# Tuning an antibody against rat kininogen-1

The starting design was an antibody Fv seated across the helices, strands and loops of a cystatin-type domain of rat kininogen-1.

Target: CNDESLFQAVDTALKKYNAGLKSGNQFVLYQVTEGTKKDGSKTFYSFKYQIKEGNCSVQSGFAWQDCDFKDAEEAATGECTATLEKRRNNKFSIATQICNITPGK

Starting design: VH: EVQLVESGGGLVQPGGSLRLSCAASGFNTRYDNGNWVRQAPGKGLEWVGQIRIRGRRPTTHYAESVKGRFTISRDDSKNSLYLQMNSLKTEDTAVYYCARENSVFPEKFYWGQGTTVTVSS VL: DIVMTQTPLSLSVTPGQPASISCKSSQSLVDSFGRTYLNWVLQKPGQSPQRLIYEVSNRDSGVPDRFSGSGSGTDFTLKISRVEAEDVGVYYCMQSLEGLTFGQGTKLEIK

Here is the predicted structure of the unmutated complex.
């Protein structure tokens, strides 16, 4: 898989997830654990990724890339599975995304 | 596709300074950790230090044996990792390797070919 | 600092026979997701180190399936099911949770 395209898909998915949060801190990408590409009449990226609560408010205006992780024991963690379709102009649309969040201590 | 090339090694007297470079190609530096690892002649591998990007500022960490004398830096526009070595001692004689890892894609881990530093009178 | 301890430090093996190397860490290598940051590195004679295994048991690309890693907590094992001549070198366990810390190395030789 092309690392850059996979990263762009993961970035799109995480930005969408963070945009849906009403309060609290943004989540920051921790690791991509699985990733596949399926070419056909349409191109799909399916992947699993791990996220941890960052130290930036969802209202800060920062991208998740600019946030540090919150302290390990206090940070919520998440496991996400997503499938995105690659569109023209290096854009992605989200076909599916599910994130399961475990609260921090 | 990914290549790491170290340079800057050589012969230097005790108390001298040397700057090592590690140039990478085909590597996404935004999410990598940059490490320096050394190997004295006939000895095992020894970690020297690490620079990480977290948020907008890098953090550095060093082995006690080099703390205060060595400084790790990076220049993302040149896709390069640096090791500034000051107050060199004979026990710093080693082959120095850079090792770079992608913090979000754990299968991406790369070593350079090494550059030799000899500290002797 | 995390200390990594390897045994044995030297191994002489008849080709085709199995080999096993143990590694113990001074503290847990597990993160908040349950991932364990234990790696195995091989340095063949005259070459740069290369990683063989990450996260206890995942083989890096191009590593033969005769290499396997296992373990949990602080105790880890690298096994080679059938040693070949190309496997000679020094094997290191390496933690990557906080910096990189190496065991003393195990020199594998063919008898």
């Amino acid at each position: 898989c092309n690392d850059e395209s996979l990263f762009q898909a993961v970035d799109t998915a995480l930005k969408k997830y963070n945009a849906g949060l009403k309060s609290g801190n943004q989540f920051v990408l921790y690791q991509v654990t699985e990733g596949t590409k399926k070419d056909g009449s349409k191109t799909f990226y399916s992947f699993k990724y791990q996220i941890k609560e960052g130290n930036c408010s969802v209202q800060s205006g920062f991208a998740w890339q600019d946030c540090d992780f919150k302290d390990a024991e206090e940070a919520a963690t998440g496991e996400c599975t997503a499938t995105l379709e690659k569109r023209r102009n290096n854009k992605f649309s989200i076909a599916t995304q599910i994130c399961n969040i475990t609260p921090g201590k | 596709e990914v290549q790491l090339v170290e340079s800057g090694g050589g012969l230097v007297q005790p108390g001298g300074s040397l700057r090592l470079s590690c140039a990478a190609s085909g590597f996404n530096t935004r999410y990598d950790n940059g490490n320096w690892v050394r190997q004295a002649p006939g000895k095992g591998l020894e970690w020297v230090g690490q620079i990480r990007i977290r948020g907008r500022r890098p953090t550095t960490h060093y082995a006690e044996s080099v703390k205060g004398r060595f400084t790790i830096s990076r220049d993302d526009s040149k896709n390069s990792l640096y090791l500034q070595m000051n107050s060199l001692k004979t026990e710093d004689t080693a082959v120095y390797y850079c090792a770079r890892e992608n913090s979000v894609f754990p299968e991406k881990f790369y070593w350079g070919q090494g550059t030799t530093v000899t500290v002797s009178s | 600092d995390i200390v990594m301890t390897q045994t044995p430090l030297s191994l002489s093996v008849t080709p085709g026979q199995p080999a096993s190397i143990s590694c113990k860490s001074s503290q847990s290598l597990v993160d908040s997701f349950g991932r364990t940051y234990l790696n195995w590195v091989l340095q063949k004679p005259g070459q740069s180190p290369q990683r063989l295994i990450y996260e206890v048991s995942n083989r890096d690309s191009g590593v033969p399936d005769r290499f396997s890693g296992s373990g949990s907590g602080t105790d880890f094992t690298l096994k080679i099911s059938r040693v070949e001549a190309e496997d000679v070198g020094v094997y290191y366990c390496m933690q990557s949770l906080e910096g990189l810390t190496f065991g003393q190395g195990t020199k594998l030789e063919i008898k």

The structures and the effects of every swap were inferred by computation, not measured. Numbering runs sequentially along each chain. Binder residues are labelled heavy or light, and all others are the target's.

Heavy Val104 and Phe105, in CDR-H3, covered a hydrophobic patch of Leu6, Phe7, Leu29 and Val32. Heavy Tyr31 lay against Phe7, Trp64 and Gln65, while CDR-H2 reached Phe62, Asp66 and Phe69. CDR-L1 held the strands around Tyr30, Gln31 and Lys52. Each mutant was compared with the reference, the best design so far, and its swaps were kept only where stated.

## 1. Heavy S103Q, light D31V

This mutant showed a loss in predicted affinity. Light Val31 could not make aspartate's hydrogen bond to Tyr30, and heavy Gln103 only grazed the target. The pose shifted, breaking the backbone hydrogen bond between heavy Val104 and target Val32.

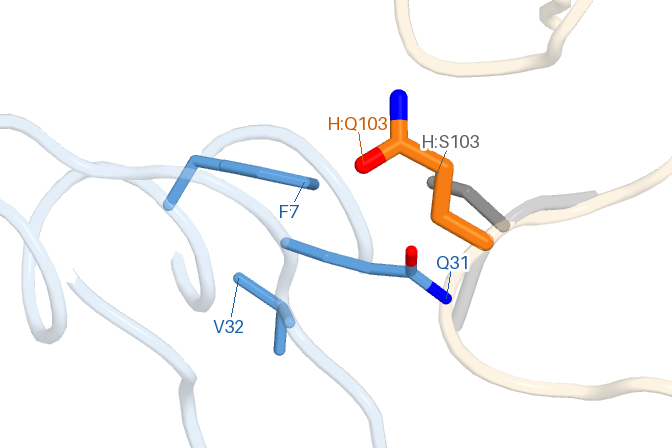
Heavy S103Q near Phe7, Gln31 and Val32, with the old binder overlaid on the new pose (old side chain gray, new orange, target blue). These views use one predicted model apiece and draw its polar contacts as dashes; the text goes by what most predictions agree on, which may be fewer bonds.

## 2. Heavy R56Q, light D31T

After these swaps, predicted affinity was lower. Heavy Gln56 stayed against Asp66 but lost Phe62, perhaps for lack of arginine's reach. Light Thr31 preserved the hydrogen bond to Tyr30 but not the packing.

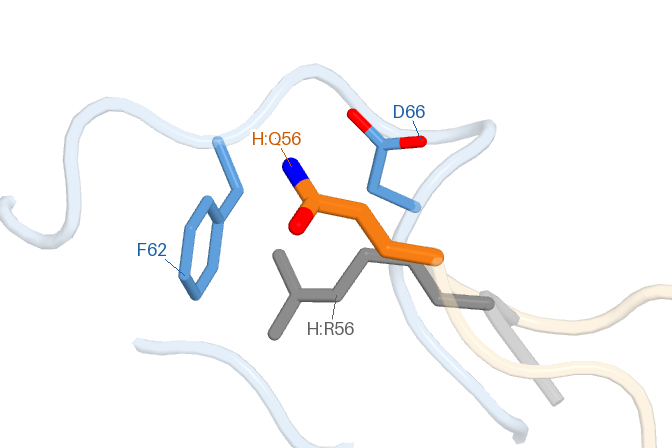
Heavy R56Q beside Phe62 and Asp66.

## 3. Heavy R30T, light S32Q

The predicted effect on binding was neutral. Light Gln32 kept serine's hydrogen bond to Lys52 and leaned on Lys52 and Thr77, but light Phe33 lost Lys52, possibly an even trade. Heavy Arg30 had offered only a glancing contact.

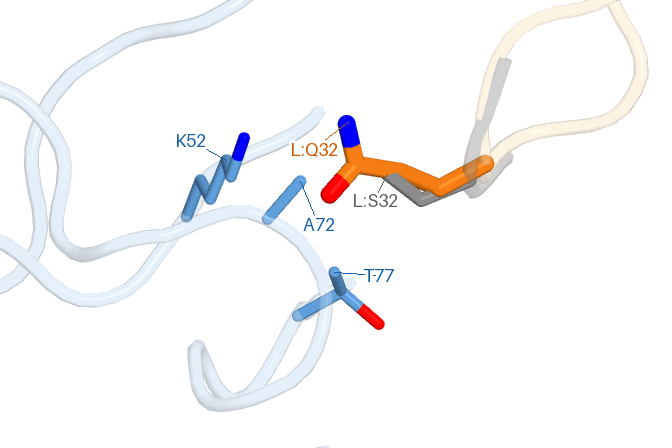
Light S32Q with Lys52, Ala72 and Thr77.

## 4. Heavy F105K, light E55T

This pair slightly weakened modelled binding. Heavy Lys105 lost Val32 but retained Leu6 and Phe7, presumably through its hydrocarbon stem, and a new salt bridge to Asp3 may have softened the cost. Light Thr55 gave up a faint contact with Gln31.

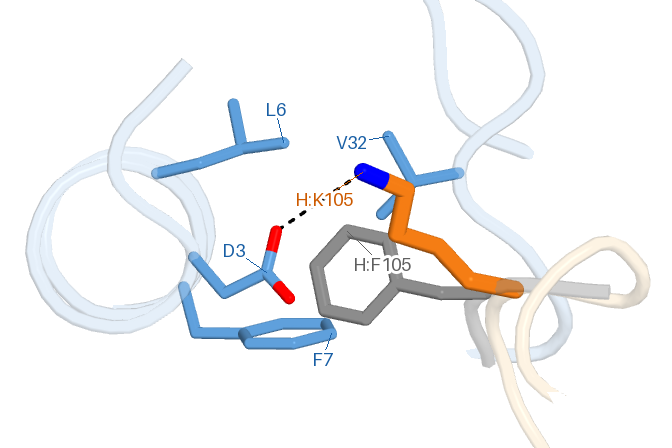
Heavy F105K among Asp3, Leu6, Phe7 and Val32.

## 5. Heavy Y31P, light F33T

This mutant showed a large loss in predicted affinity, and no reliable pose emerged. Two well-packed rings went at once, including light Phe33, which had spanned Tyr30, Gln50, Lys52, Thr77 and Glu79. Proline may also have distorted CDR-H1.

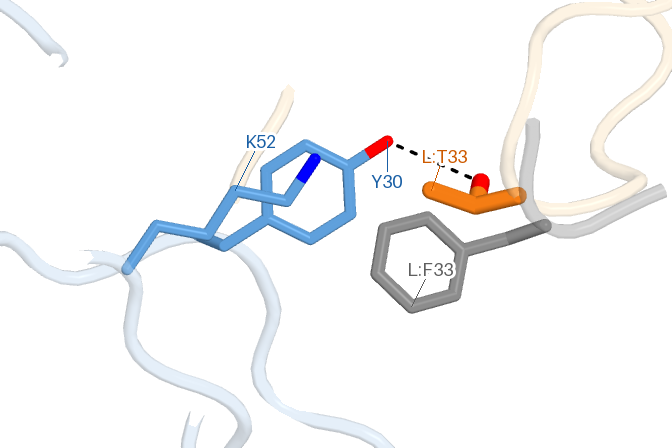
Light F33T near Tyr30 and Lys52, with the old binder overlaid on the new pose.

## 6. Heavy K108D, light T36S

With these swaps, predicted affinity was higher, and both entered the reference. Heavy Asp108 replaced a salt bridge to Asp3 with a normally unfavorable pairing of like charges, while light position 36 made no lasting contact either way. Heavy Arg30 gained packing against Phe7, but the contacts did not readily explain the improvement.

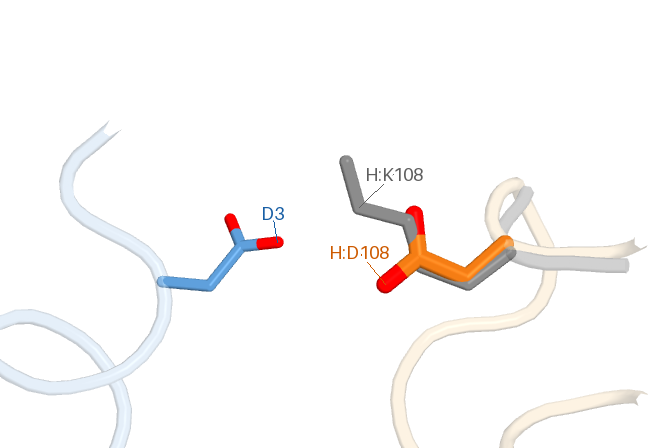
Heavy K108D beside Asp3.

## 7. Heavy Y31F, light F33L

The effect on computed binding was neutral, although the pose changed. Heavy Phe31 left Trp64 and lay against Asp3, Leu6, Phe7 and Val32, while light Leu33 exchanged the ring's broad footprint for Lys48. Even conservative swaps could evidently rearrange the interface.

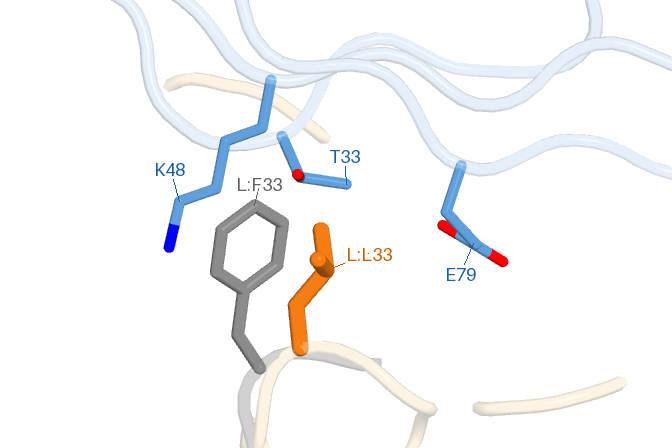
Light F33L with Thr33, Lys48 and Glu79, the old binder overlaid on the new pose.

## 8. Heavy Y31H, light E55Y

These swaps greatly weakened predicted binding, and the antibody could not be placed with confidence. Histidine may have replaced heavy Tyr31 poorly against Phe7 and Trp64, or light Tyr55 may have crowded Gln31.

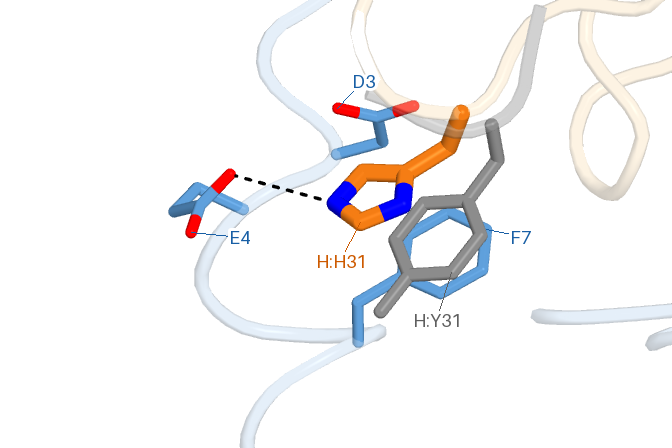
Heavy Y31H near Asp3, Glu4 and Phe7, with the old binder overlaid on the new pose.

## 9. Heavy Y31R, light S96N

This mutant gained predicted affinity and became the reference. Heavy Arg31 gave up Trp64 but kept Phe7 and formed a salt bridge with Glu4. A long stem with a positive tip plausibly suited this partly aromatic, partly acidic helix. Light position 96 made no steady contact, though it could have contributed indirectly.

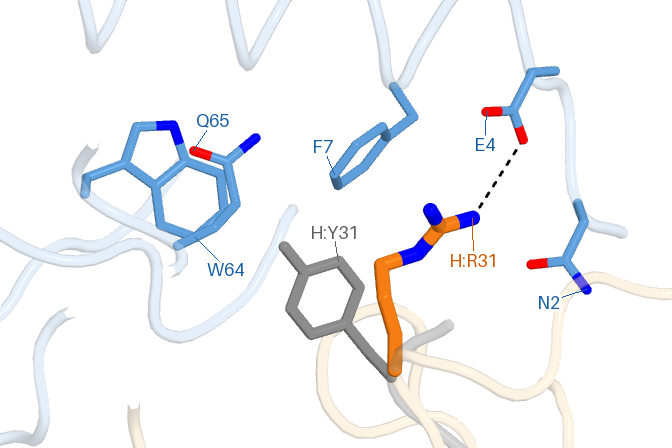
Heavy Y31R with Glu4, Phe7, Trp64 and Gln65.

## 10. Heavy R54M, heavy P106L

After these swaps, expected affinity was far lower. In an altered pose, heavy Met54 met Phe7 and Leu29 instead of Asp68 and Phe69, and heavy Leu106 lost proline's contact with Gln31. Removing proline's rigidity may have unsettled CDR-H3.

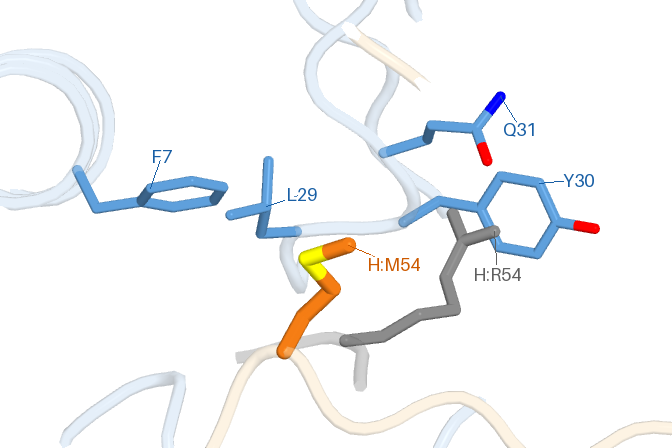
Heavy R54M with Phe7, Leu29, Tyr30 and Gln31, the old binder overlaid on the new pose.

## 11. Heavy R56Y, light R35E

The predicted effect was a reduction in binding. Heavy Tyr56 kept Asp66 and added Phe62, but light Glu35 lost arginine's hydrogen bonds to Gln31 and Gln50. That shortening and charge reversal seemed the likelier cause.

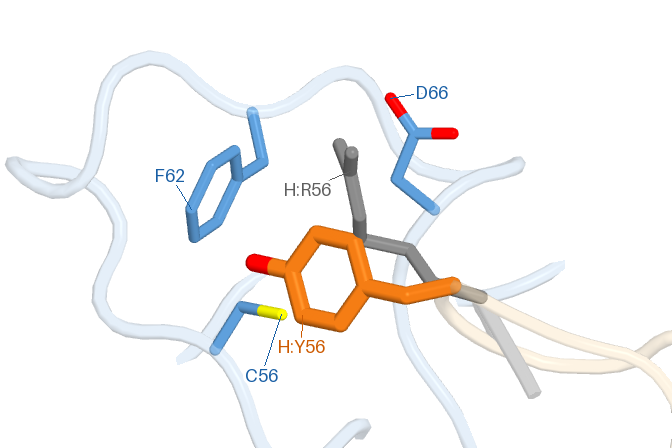
Heavy R56Y beside Cys56, Phe62 and Asp66.

## 12. Light Y37R, light N58K

This pair slightly improved modelled binding and was carried forward. Light Arg37, a versatile donor, hydrogen-bonded to Tyr30 and Gln31 as tyrosine had, and light position 58 stayed out of contact. Light Ser32 gained packing on Lys52 while light Arg35 lost it on Gln31, leaving no clear explanation.

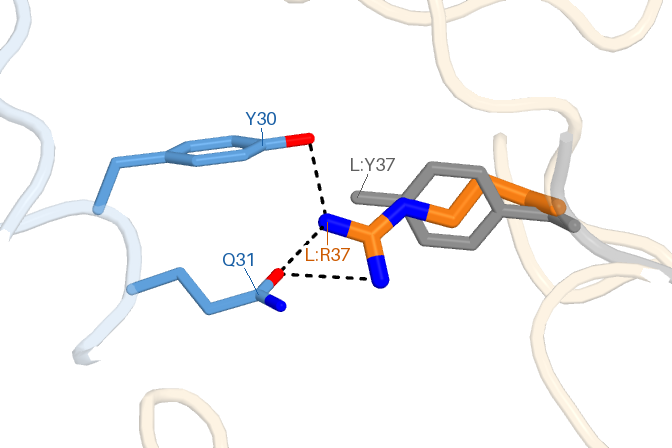
Light Y37R with Tyr30 and Gln31.

## 13. Heavy R52K, light S32D

This mutant showed essentially no change in predicted affinity. Light Asp32 formed a salt bridge with Lys52 in place of serine's hydrogen bond and packing, perhaps offset by light Phe33 losing that lysine. Neither side chain at heavy position 52 engaged the target steadily.

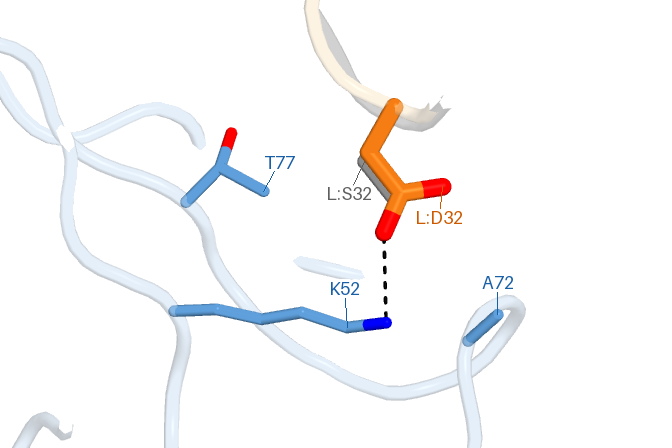
Light S32D with Lys52, Ala72 and Thr77.

## 14. Heavy R54M, heavy V104R

After these swaps, computed affinity was lower. Heavy Met54 still lay against Asp68 and Phe69 but, being uncharged, lost the salt bridge the reference made to Asp68. Heavy Arg104 kept the backbone bond to Val32, reached Trp64 and bonded to Leu29's backbone, yet its charge may have been costly beside the hydrophobic patch.

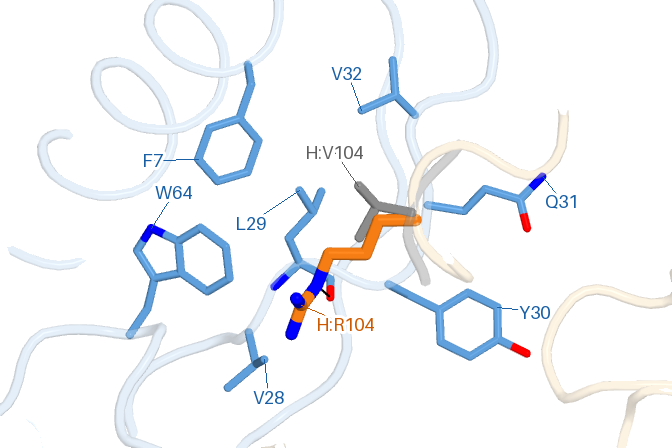
Heavy V104R among Phe7, Leu29, Val32 and Trp64.

## 15. Heavy R54I, heavy R56Y

Against the reference, predicted binding was reduced. Heavy Ile54 lost Phe69 and the Asp68 salt bridge, while heavy Tyr56 lost Phe62 but gained a backbone hydrogen bond to Asp66. Removing two positive charges probably suited this acidic stretch poorly.

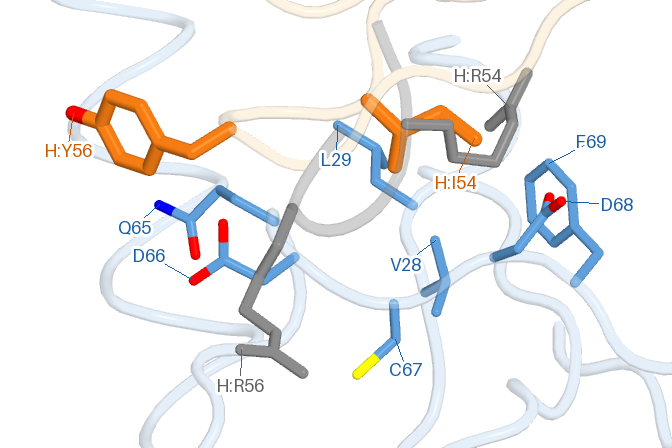
Heavy R54I and R56Y near Asp66, Asp68 and Phe69.

## 16. Light F33S, light R35N

These swaps weakened predicted binding. Light Asn35 preserved the hydrogen bonds to Gln31 and Gln50, so suspicion fell on the small light Ser33, which retained only Tyr30 from the ring's footprint. Light Arg37 also lost its bond to Tyr30.

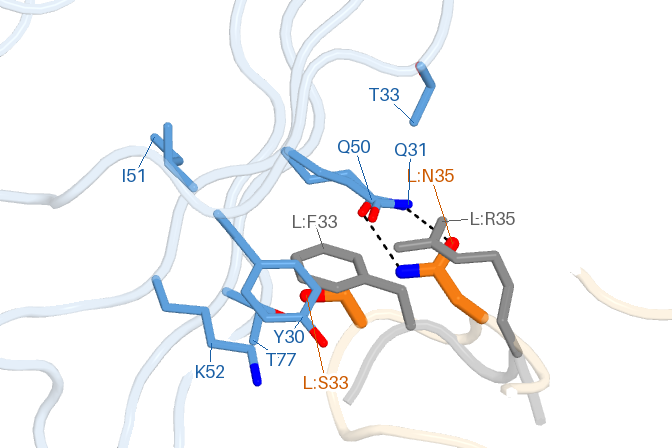
Light F33S and R35N with Tyr30, Gln31, Gln50, Lys52 and Thr77.

## 17. Heavy G55W, light R37L

This mutant lost predicted affinity. Nonpolar light Leu37 could not maintain the hydrogen bonds to Tyr30 and Gln31. Heavy Trp55 settled on Asp68 and Phe69, where glycine had contributed little, but heavy Arg54 lost its packing against Asp68.

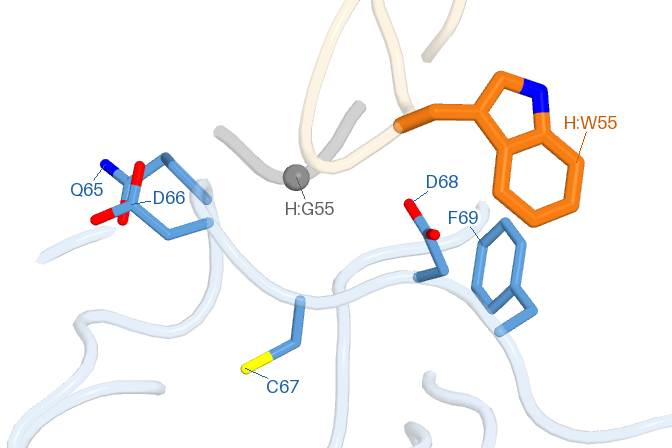
Heavy G55W along Gln65 to Phe69.

## 18. Heavy G55P, heavy D108K

After these swaps, predicted affinity was lower. Heavy Lys108 restored the Asp3 salt bridge and heavy Pro55 pressed against Gln65 through Asp68, but heavy Arg54 and Arg56 lost packing on Asp68 and Asp66, respectively. Proline may have strained the loop, or the lysine may have undone the gain of mutant 6.

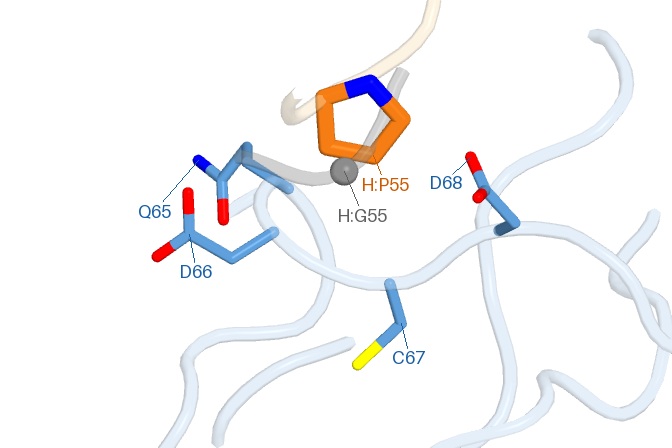
Heavy G55P along Gln65 to Asp68.

## The final design

The best design was mutant 12, carrying heavy Y31R and K108D with light T36S, Y37R, N58K and S96N. It was predicted to bind far better than the start, through a confidently modelled interface.

Final design: VH: EVQLVESGGGLVQPGGSLRLSCAASGFNTRRDNGNWVRQAPGKGLEWVGQIRIRGRRPTTHYAESVKGRFTISRDDSKNSLYLQMNSLKTEDTAVYYCARENSVFPEDFYWGQGTTVTVSS VL: DIVMTQTPLSLSVTPGQPASISCKSSQSLVDSFGRSRLNWVLQKPGQSPQRLIYEVSKRDSGVPDRFSGSGSGTDFTLKISRVEAEDVGVYYCMQNLEGLTFGQGTKLEIK

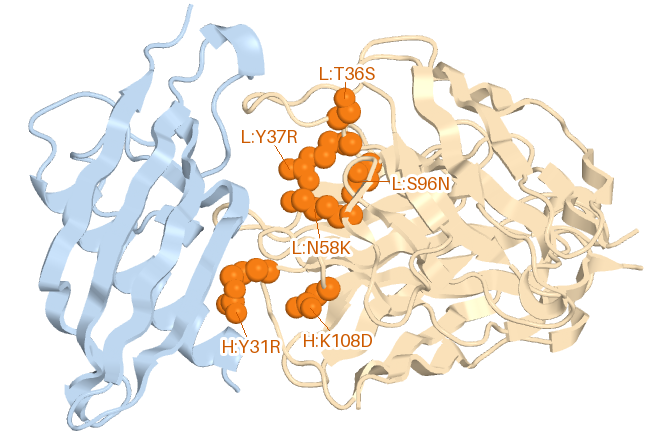
The final complex, with the target pale blue, the binder pale orange and the changed side chains as orange spheres.

## What this target wanted

On the heavy chain, the predictions favored hydrophobic Val104 and Phe105 over the target's hydrophobic patch, with a backbone bond to target Val32 and heavy Pro106 against Gln31. Around that core they favored arginines at heavy 31, 54 and 56, each meeting both an acid and an aromatic ring. Aspartate at heavy 108 accompanied a gain, for unclear reasons.

On the light chain, they favored a broad ring at position 33 and hydrogen-bonding side chains at 31, 35 and 37, facing target Tyr30, Gln31 and Gln50. Light position 32 tolerated several polar partners for Lys52.

Because swaps came in pairs, these individual preferences remained inferences. Overall, the predictions argued against small polar residues at light 33, nonpolar ones at light 31 or 37, an acid at light 35, proline or histidine at heavy 31, and disturbing heavy Arg54, Gly55 and Arg56. New contacts often failed to repay the loss of established ones.